Biochemist: This site on an NlpC/P60 domain-containing protein from Hyphomicrobiales mixes hydrophobic side chains with acids, bases and glycine-rich loops. A binder has to cover the greasy surface without stranding polar groups away from water. Ours is a 68-residue minibinder.

The target sequence: MPDRLSAWQLEAFSRLIGAPYDPENRAPGFHCWGAFCAAQEILGRAGFPEFVPDSMTNRARIAALTGHPERGRWREIAAPEHGCAVLMGRSSLPIHIGCWLAIDGGGVLHAVPGPGVVFETLSRLRLASWRCITFHLPV

The starting binder: MSLRELYRKNRDEVREFLKTNPSPEDLFRRSHRVNRDFRENGFTGDNEDVRKALDELYELLRKRMREQ

The predicted pose of the binder on its target:
Amino acid sequence: MPDRLSAWQLEAFSRLIGAPYDPENRAPGFHCWGAFCAAQEILGRAGFPEFVPDSMTNRARIAALTGHPERGRWREIAAPEHGCAVLMGRSSLPIHIGCWLAIDGGGVLHAVPGPGVVFETLSRLRLASWRCITFHLPV
Amino acid sequence: MSLRELYRKNRDEVREFLKTNPSPEDLFRRSHRVNRDFRENGFTGDNEDVRKALDELYELLRKRMREQ
Repeated sequence: MPDRLSAWQLEAFSRLIGAPYDPENRAPGFHCWGAFCAAQEILGRAGFPEFVPDSMTNRARIAALTGHPERGRWREIAAPEHGCAVLMGRSSLPIHIGCWLAIDGGGVLHAVPGPGVVFETLSRLRLASWRCITFHLPV
Repeated sequence: MSLRELYRKNRDEVREFLKTNPSPEDLFRRSHRVNRDFRENGFTGDNEDVRKALDELYELLRKRMREQ
């Protein structure tokens, strides 16, 4: 059975589209973890720990994403599923996160420096040089 | 293409699209594709004028979503 979004969920995701990127996750902007958490909340999952990076460096992002308490509870999956976490890296170490939505043929909702919150296909992510993309179900 | 021309193009297309009685999923699809069209033309929401133009287009689509 395909996952379907209700009208209110679709409106909520539409309100995220175009929100500005903010490395401090200050409203109305999001950093990558903040947009991921907002997407999960719309999907009915809450309780992710606060994530307040002191730095925008790749080293800090790797440390936060690999050392995040929730990572021990996530299960890696081979193909994207609705609502899964999408970890992205220029190498095997992740520096970025988004949320997969099974809409319009599937894509990743994520906050990107510059354009802000966007919905992008895997093809476009690979063109943006995300070389390592992995999928994880939060449990 | 200028910001004004891009806005008018998308506004006209959205208005015509809304006459087709689109589903909520169709409305979301149009929203992110409007965003993508602006980005591909070099206009992103970190510019205030661009953000205002995008917000007007998003509001047309979201208003219809709320009516359903």

Structural biologist: All structures and outcomes here are computed predictions, untested by experiment. At the start, binder helix 2 lies across target L10, F13, I17, I103 and F119. The following loop reaches target G114 and P115, and helix 3 runs past target E11, S14 and R15. Each mutant is made from, and compared with, the best binder so far, the parent sequence.

Biochemist: Estimate whether E40L/Y58D improves, impairs or maintains binding.

Structural biologist: It is predicted to impair binding. In helix 2, leucine cannot keep E40's salt bridge to target R124. In helix 3, Y58 rests against target I17 and G18, whereas aspartate only grazes target S14. Binder F28 also loses target F119. Either edit could be responsible.

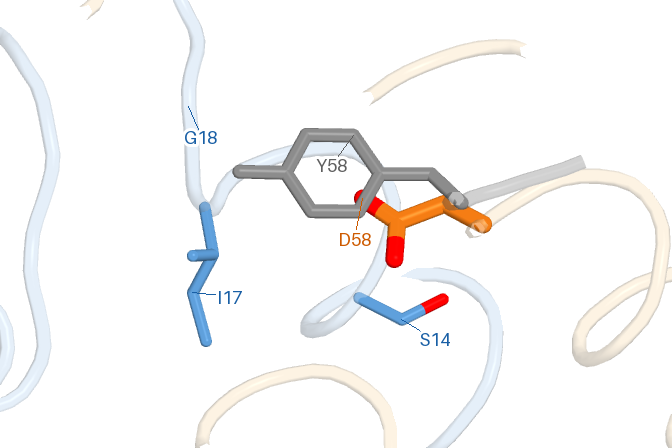
Y58D near target S14, I17 and G18, with the old side chain gray, the new one orange and target residues blue. Dashes in these pictures mark polar contacts in a single prediction; some don't hold up in repeat predictions, and the text doesn't count them.

Biochemist: Does R33D bring about stronger binding than the parent sequence has?

Structural biologist: No, predicted binding weakens. R33 in helix 2 forms a salt bridge with target D104, and the mutant cannot be placed reliably. An acid facing another acid plausibly turns attraction into repulsion.

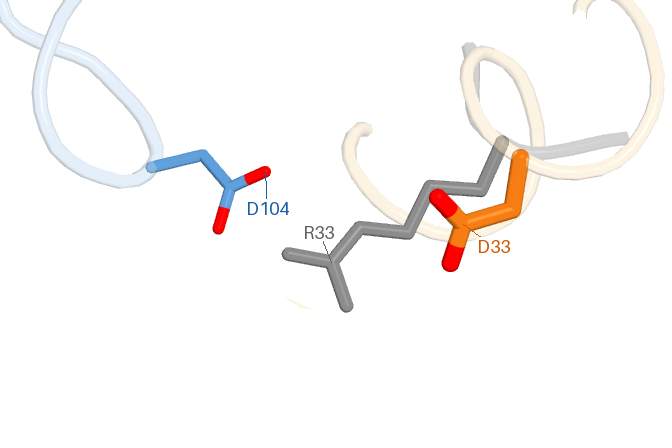
R33D beside target D104.

Biochemist: Imagine a binder differing from the parent sequence only by R33K/D46L. How would its affinity compare?

Structural biologist: Lower affinity is expected. Lysine keeps the charge but has no lasting contact with target D104. In the binder's loop, leucine meets target G114 just as D46 does. Elsewhere, binder R39 loses target V118 and binder T44 loses target P115. The two edits' effects cannot be separated.

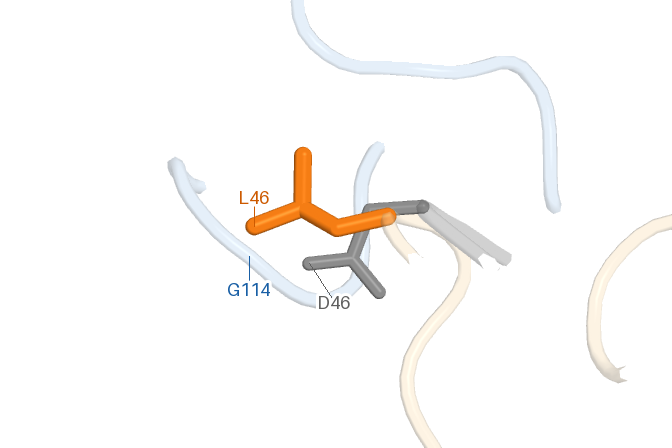
D46L beside target G114.

Biochemist: Would D26K be a gain or a loss for binding?

Structural biologist: A predicted loss. D26 in helix 2 has no persistent target partner, and the mutant's placement is uncertain, so the contacts do not explain it.

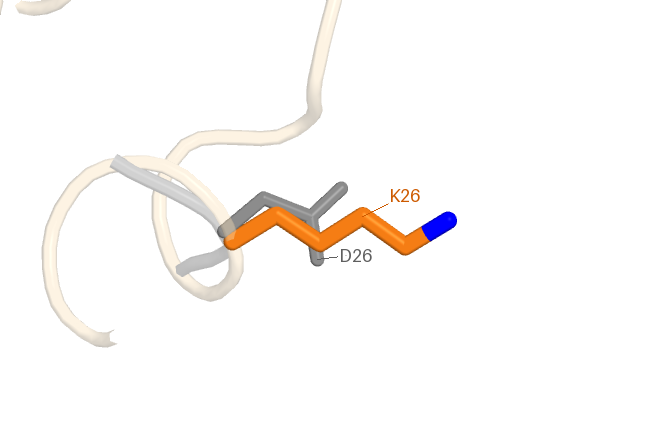
D26K, with no target residue near enough to draw.

Biochemist: Is D46N likely to improve, impair or maintain binding?

Structural biologist: It impairs modelled binding. Asparagine is about the size of aspartate, yet only brushes target G114, where D46 sits snugly. The carboxylate may help set the binder loop's shape, which would also fit the leucine mutant.

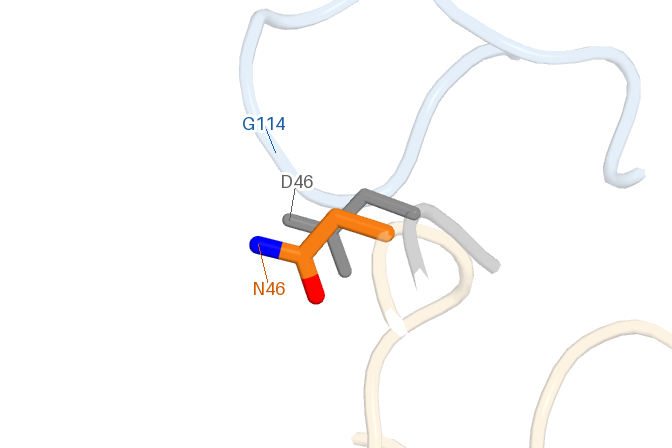
D46N beside target G114.

Biochemist: Does E40R/D46S strengthen binding?

Structural biologist: No, binding is computed to weaken, with no dependable bound arrangement. Arginine replaces the acid that pairs with target R124, presumably setting like charges together, and serine replaces the aspartate against target G114. Both could contribute.

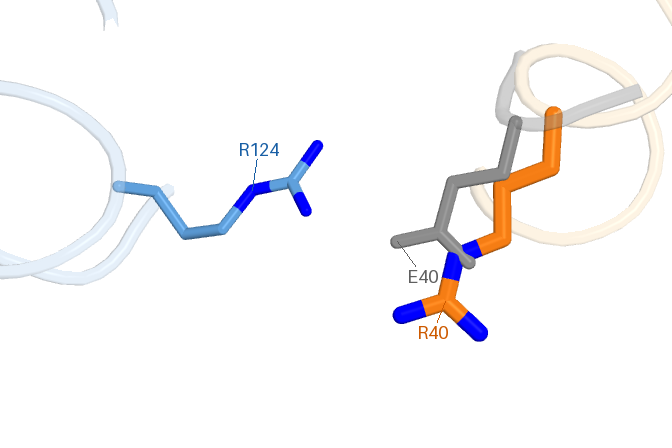
E40R beside target R124.

Biochemist: Suppose the only edit is R36H. How does affinity compare?

Structural biologist: Predicted affinity is lower. R36 in helix 2 lies against target R124 despite their shared charge, as arginines can. Histidine may be too short to do so, though the mutant's position is too uncertain to tell.

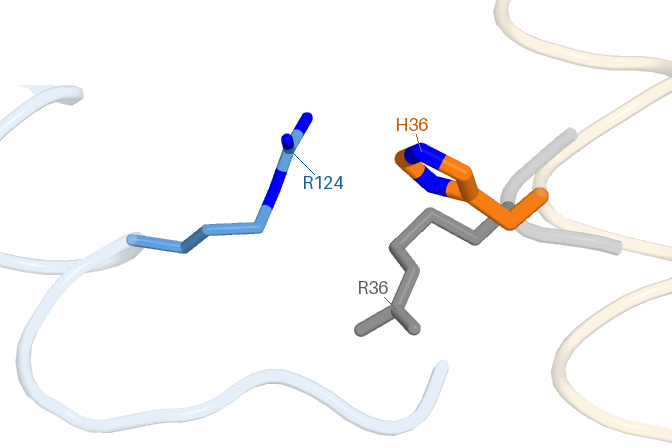
R36H beside target R124.

Biochemist: Would P24Y/F28Y/R29K/R33H be a gain or a loss?

Structural biologist: A large predicted loss, with no convincing placement. All are in helix 2. P24 touches target A7, R29 and R33 pair with target D104, and F28 nestles among target L10, F13, S14, I17, I103 and F119. Packing and charge pairing may both suffer, but no single edit can be blamed.

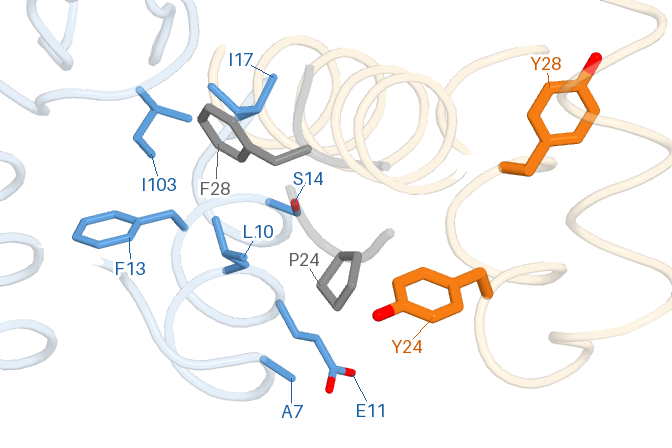
F28Y and P24Y, with the mutant laid onto the parent sequence's pose, near target A7, L10, F13, I17 and I103.

Biochemist: What is your estimate for F28R: improved, impaired or maintained binding?

Structural biologist: Severely impaired, by prediction, and the binder finds no reliable position. Phenylalanine fills the target's hydrophobic patch around L10, F13 and F119. Arginine would bury a charge there, which probably costs too much lost hydration.

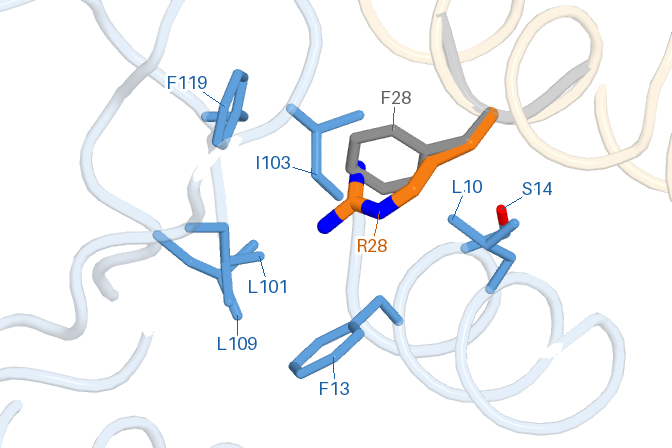
F28R, with the mutant laid onto the parent sequence's pose, among target L10, F13, I103 and F119.

Biochemist: Does N35H/R39H give stronger binding?

Structural biologist: No, weaker binding is expected. In helix 2, N35 leans on target I17, while R39 lies along target P115 and V118 and pairs with target E120. Histidines may fit these places poorly, but their contacts cannot be assigned with confidence.

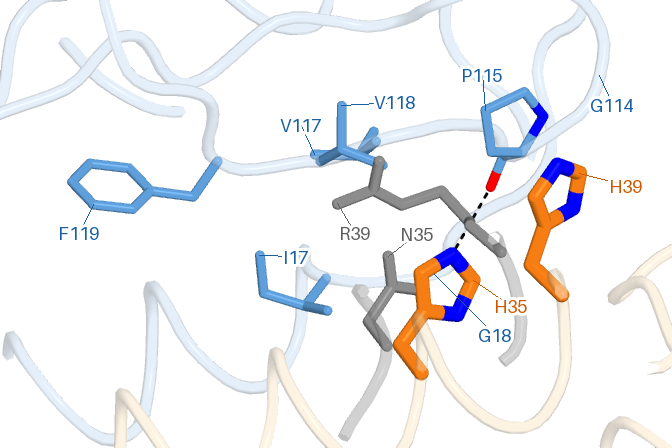
N35H/R39H near target I17, G18, P115 and V118.

Biochemist: Picture the parent sequence with just R66K. Where does its affinity stand?

Structural biologist: Higher, in the prediction. R66 in helix 3 touches target E11 and forms a salt bridge with it. Lysine gives that up and stays near the like charge of target R15, so the contacts do not account for the gain. R66K joins the parent sequence.

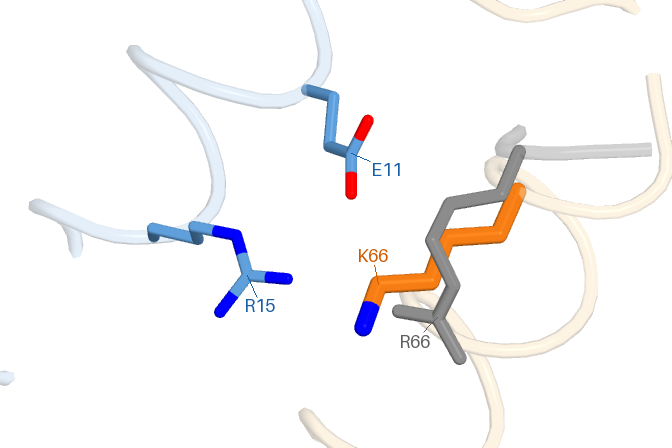
R66K near target E11 and R15.

Biochemist: Would binding gain or lose from E25R/H32W/R39Y/Y58M?

Structural biologist: A large gain is predicted. In helix 2, E25 only skims target L10, whereas R25 rests on target I103. W32 keeps histidine's hydrogen bond to target D104 and its contact with target F119, trading target I17 for packing against that aspartate. Y39 still covers target P115 and V118, without arginine's salt bridge to target E120. M58 keeps target I17 but not G18.

Elsewhere, binder T44 gains target G114, and binder R62 gains target E11 and S14. Binder P24 leaves target L10, binder R36 leaves target R124, and binder R33 loses its salt bridge. Broad aromatic faces may more than repay the lost ion pairs, though no edit is isolated. All four are carried forward.

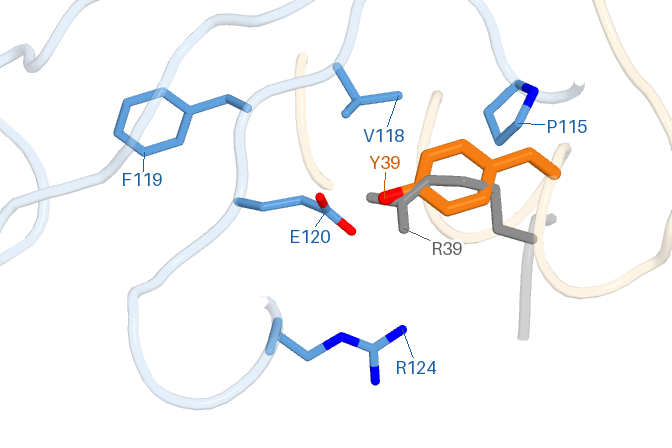
R39Y near target P115, V118, E120 and R124.

Biochemist: Estimate whether F28H/R29I/E40Y/R62E improves, impairs or maintains binding.

Structural biologist: It impairs predicted binding, and the binder sits differently. H28 leaves the hydrophobic patch for target P115, V118 and E120. I29 meets target G18 and Y40 grazes target R4, replacing salt bridges to target D104 and R124. Binder position 62 moves from target E11, S14 and R15 to target R124. Removing several anchors together probably undoes the original arrangement.

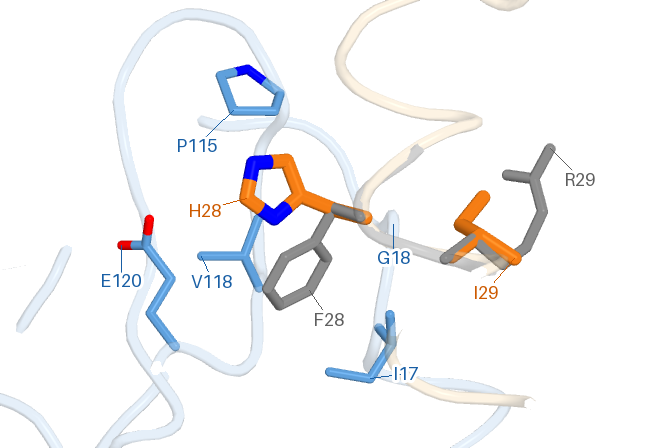
F28H and R29I, with the old binder laid onto the new pose, near target G18, P115, V118 and E120.

Biochemist: Does G45V/R62H bind more strongly than the parent sequence?

Structural biologist: Yes, stronger binding is predicted. In the loop, G45 hardly reaches target G18 and P20, while valine settles against both. In helix 3, histidine gives up target E11, keeps target S14 and R15, and hydrogen bonds to that serine's side chain and backbone. Being mostly neutral, it probably also eases repulsion from target R15. New hydrogen bonds join binder S31 to target S14 and binder Y39 to target E120. The credit cannot be divided, and both edits enter the parent sequence.

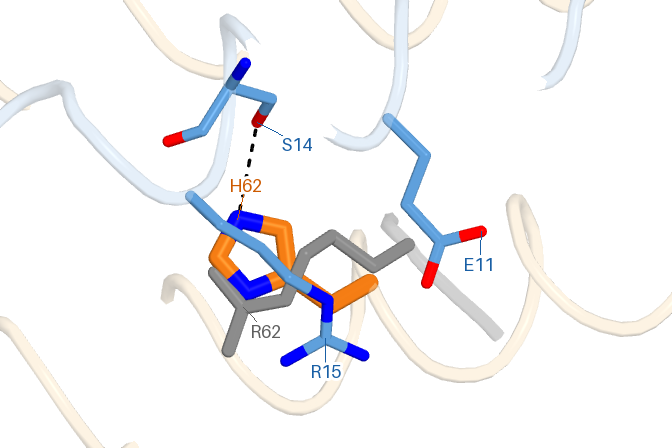
R62H near target E11, S14 and R15.

Biochemist: Imagine changing only Y39F/V45G. How would affinity compare?

Structural biologist: Computed affinity is far lower, with no trustworthy placement. Phenylalanine keeps a ring for target P115 and V118 but lacks the hydroxyl that bonds to target E120. Glycine removes the side chain covering target G18 and P20. Earlier parent sequences dock with G45, which casts suspicion on the missing hydroxyl without proving it.

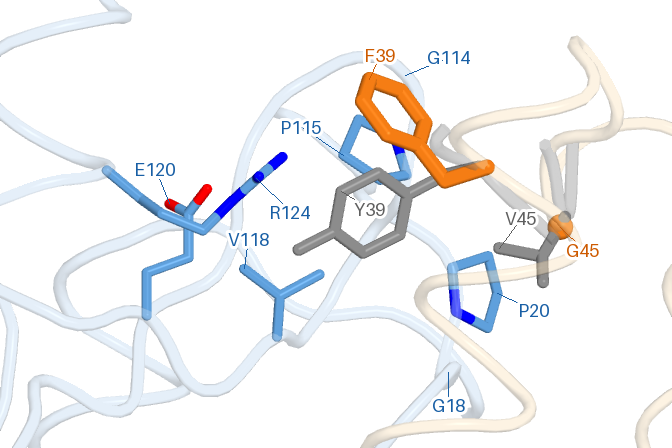
Y39F/V45G near target G18, P20, P115, V118 and E120.

Biochemist: Is F28Y/R29K a gain or a loss?

Structural biologist: A large modelled loss, and the binder relocates. Y28 leaves the hydrophobic patch for target P28 and F30, hydrogen bonding to the proline's backbone. K29 pairs with target E41, whereas R29 pairs with target D104. The patch may not tolerate a buried hydroxyl, although the lysine could matter too.

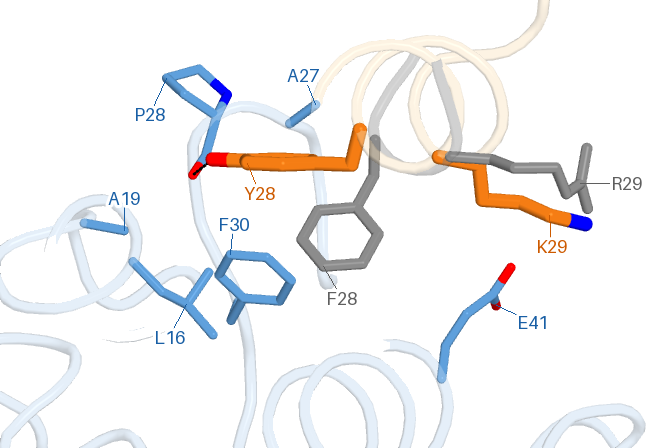
F28Y/R29K, with the old binder laid onto the new pose, near target P28, F30 and E41.

Biochemist: Should N35W/K66V improve, impair or maintain binding?

Structural biologist: It is expected to impair binding greatly, and no clear docking emerges. Binder N35 sits against target I17, whereas binder K66 scarcely reaches target E11. Tryptophan may be too bulky for its place, but valine is also a poorer helix former than lysine.

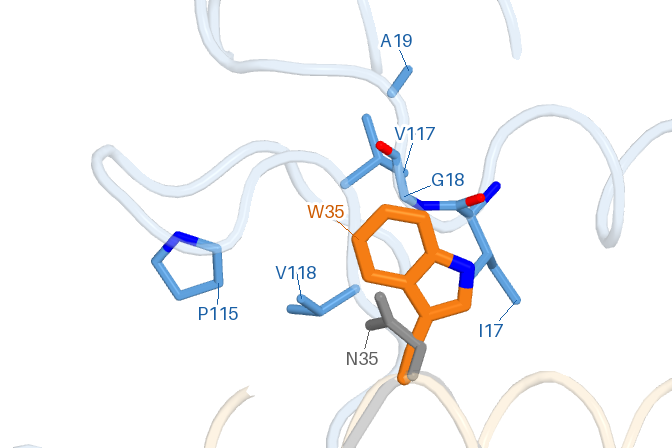
N35W, with the mutant laid onto the parent sequence's pose, near target I17, G18, V117 and V118.

Biochemist: Does N47Y bring about stronger binding?

Structural biologist: No, predicted binding weakens sharply. N47 in the loop has no stable target contact. Tyrosine reaches target G114 and hydrogen bonds to its backbone, but binder T44 loses target P115, and binder K66 approaches the like charge of target R15. These shifts hardly explain so large a drop. Perhaps asparagine supports the loop's own conformation.

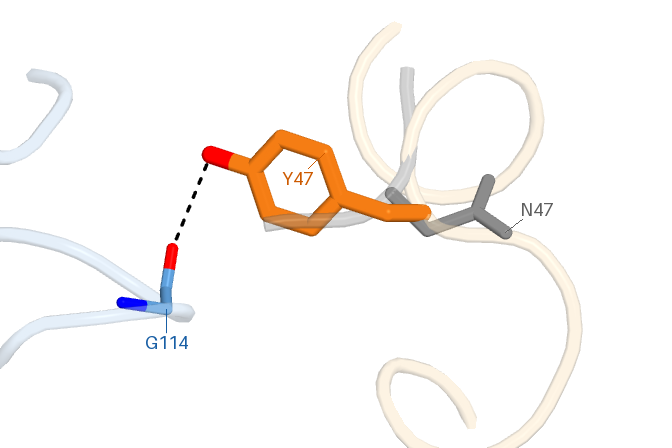
N47Y, with the old binder laid onto the new pose, beside target G114.

Biochemist: Take a version differing only by N35M/R51Y. How does its affinity compare?

Structural biologist: Much lower affinity is predicted. In the parent sequence, N35 contacts target I17, and R51 in helix 3 contacts target P20. The mutant has no well-defined position, so the cause is unclear, though a larger residue at binder position 35 may again crowd the interface.

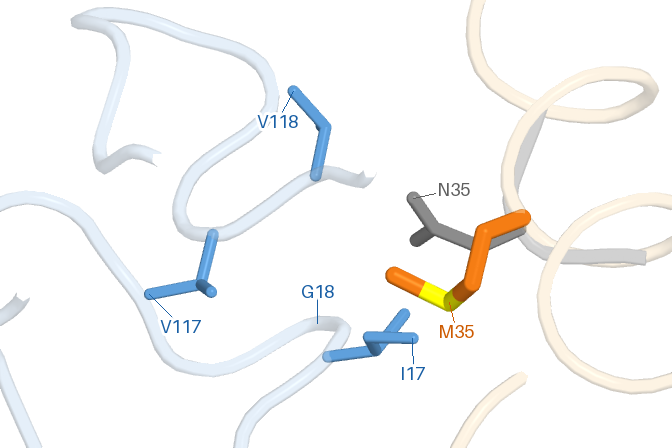
N35M, with the mutant laid onto the parent sequence's pose, near target I17, G18, V117 and V118.

Biochemist: Which design comes out best overall?

Structural biologist: The one carrying E25R/H32W/R39Y/G45V/Y58M/R62H/R66K. It is predicted to bind far better than the start, with a confidently modelled interface.

Its sequence: MSLRELYRKNRDEVREFLKTNPSPRDLFRRSWRVNRDFYENGFTVDNEDVRKALDELMELLHKRMKEQ

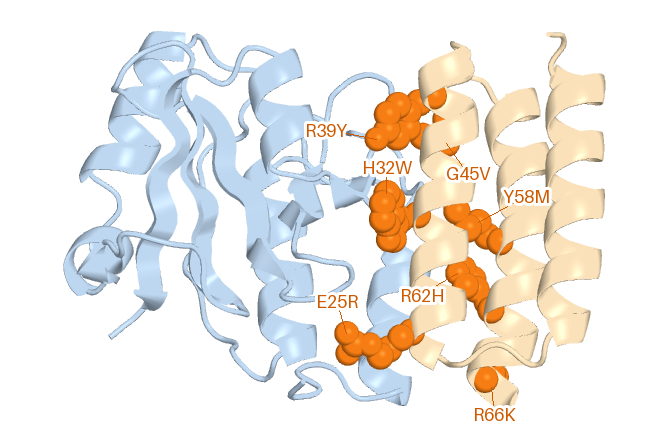
The whole final complex, with the target pale blue, the binder pale orange and side chains that differ from the start as orange spheres.

Biochemist: So what does this target want from a binder?

Structural biologist: The predictions favor a helix that sets F28 into the hydrophobic patch around target L10, F13, I17, I103 and F119. Around it, they favor aromatics that both pack and hydrogen bond: W32 at target D104 and F119, Y39 at target P115, V118 and E120, and H62 at target S14. A small hydrophobic V45 covers target G18 and P20. These four arrive alongside other edits, so their individual worth is inferred. The favored design also keeps salt bridges from R29 to target D104 and from E40 to target R124, plus a compact N35 against target I17.

The predictions disfavor a charge at binder position 28, and probably polar rings there, bulk at 35 and loss of the hydroxyl at 39. They also argue against placing like charges opposite target D104 or R124. Binder D26, R36, D46 and N47 are best left alone, since replacing each by itself lowers predicted binding despite modest or absent target contact.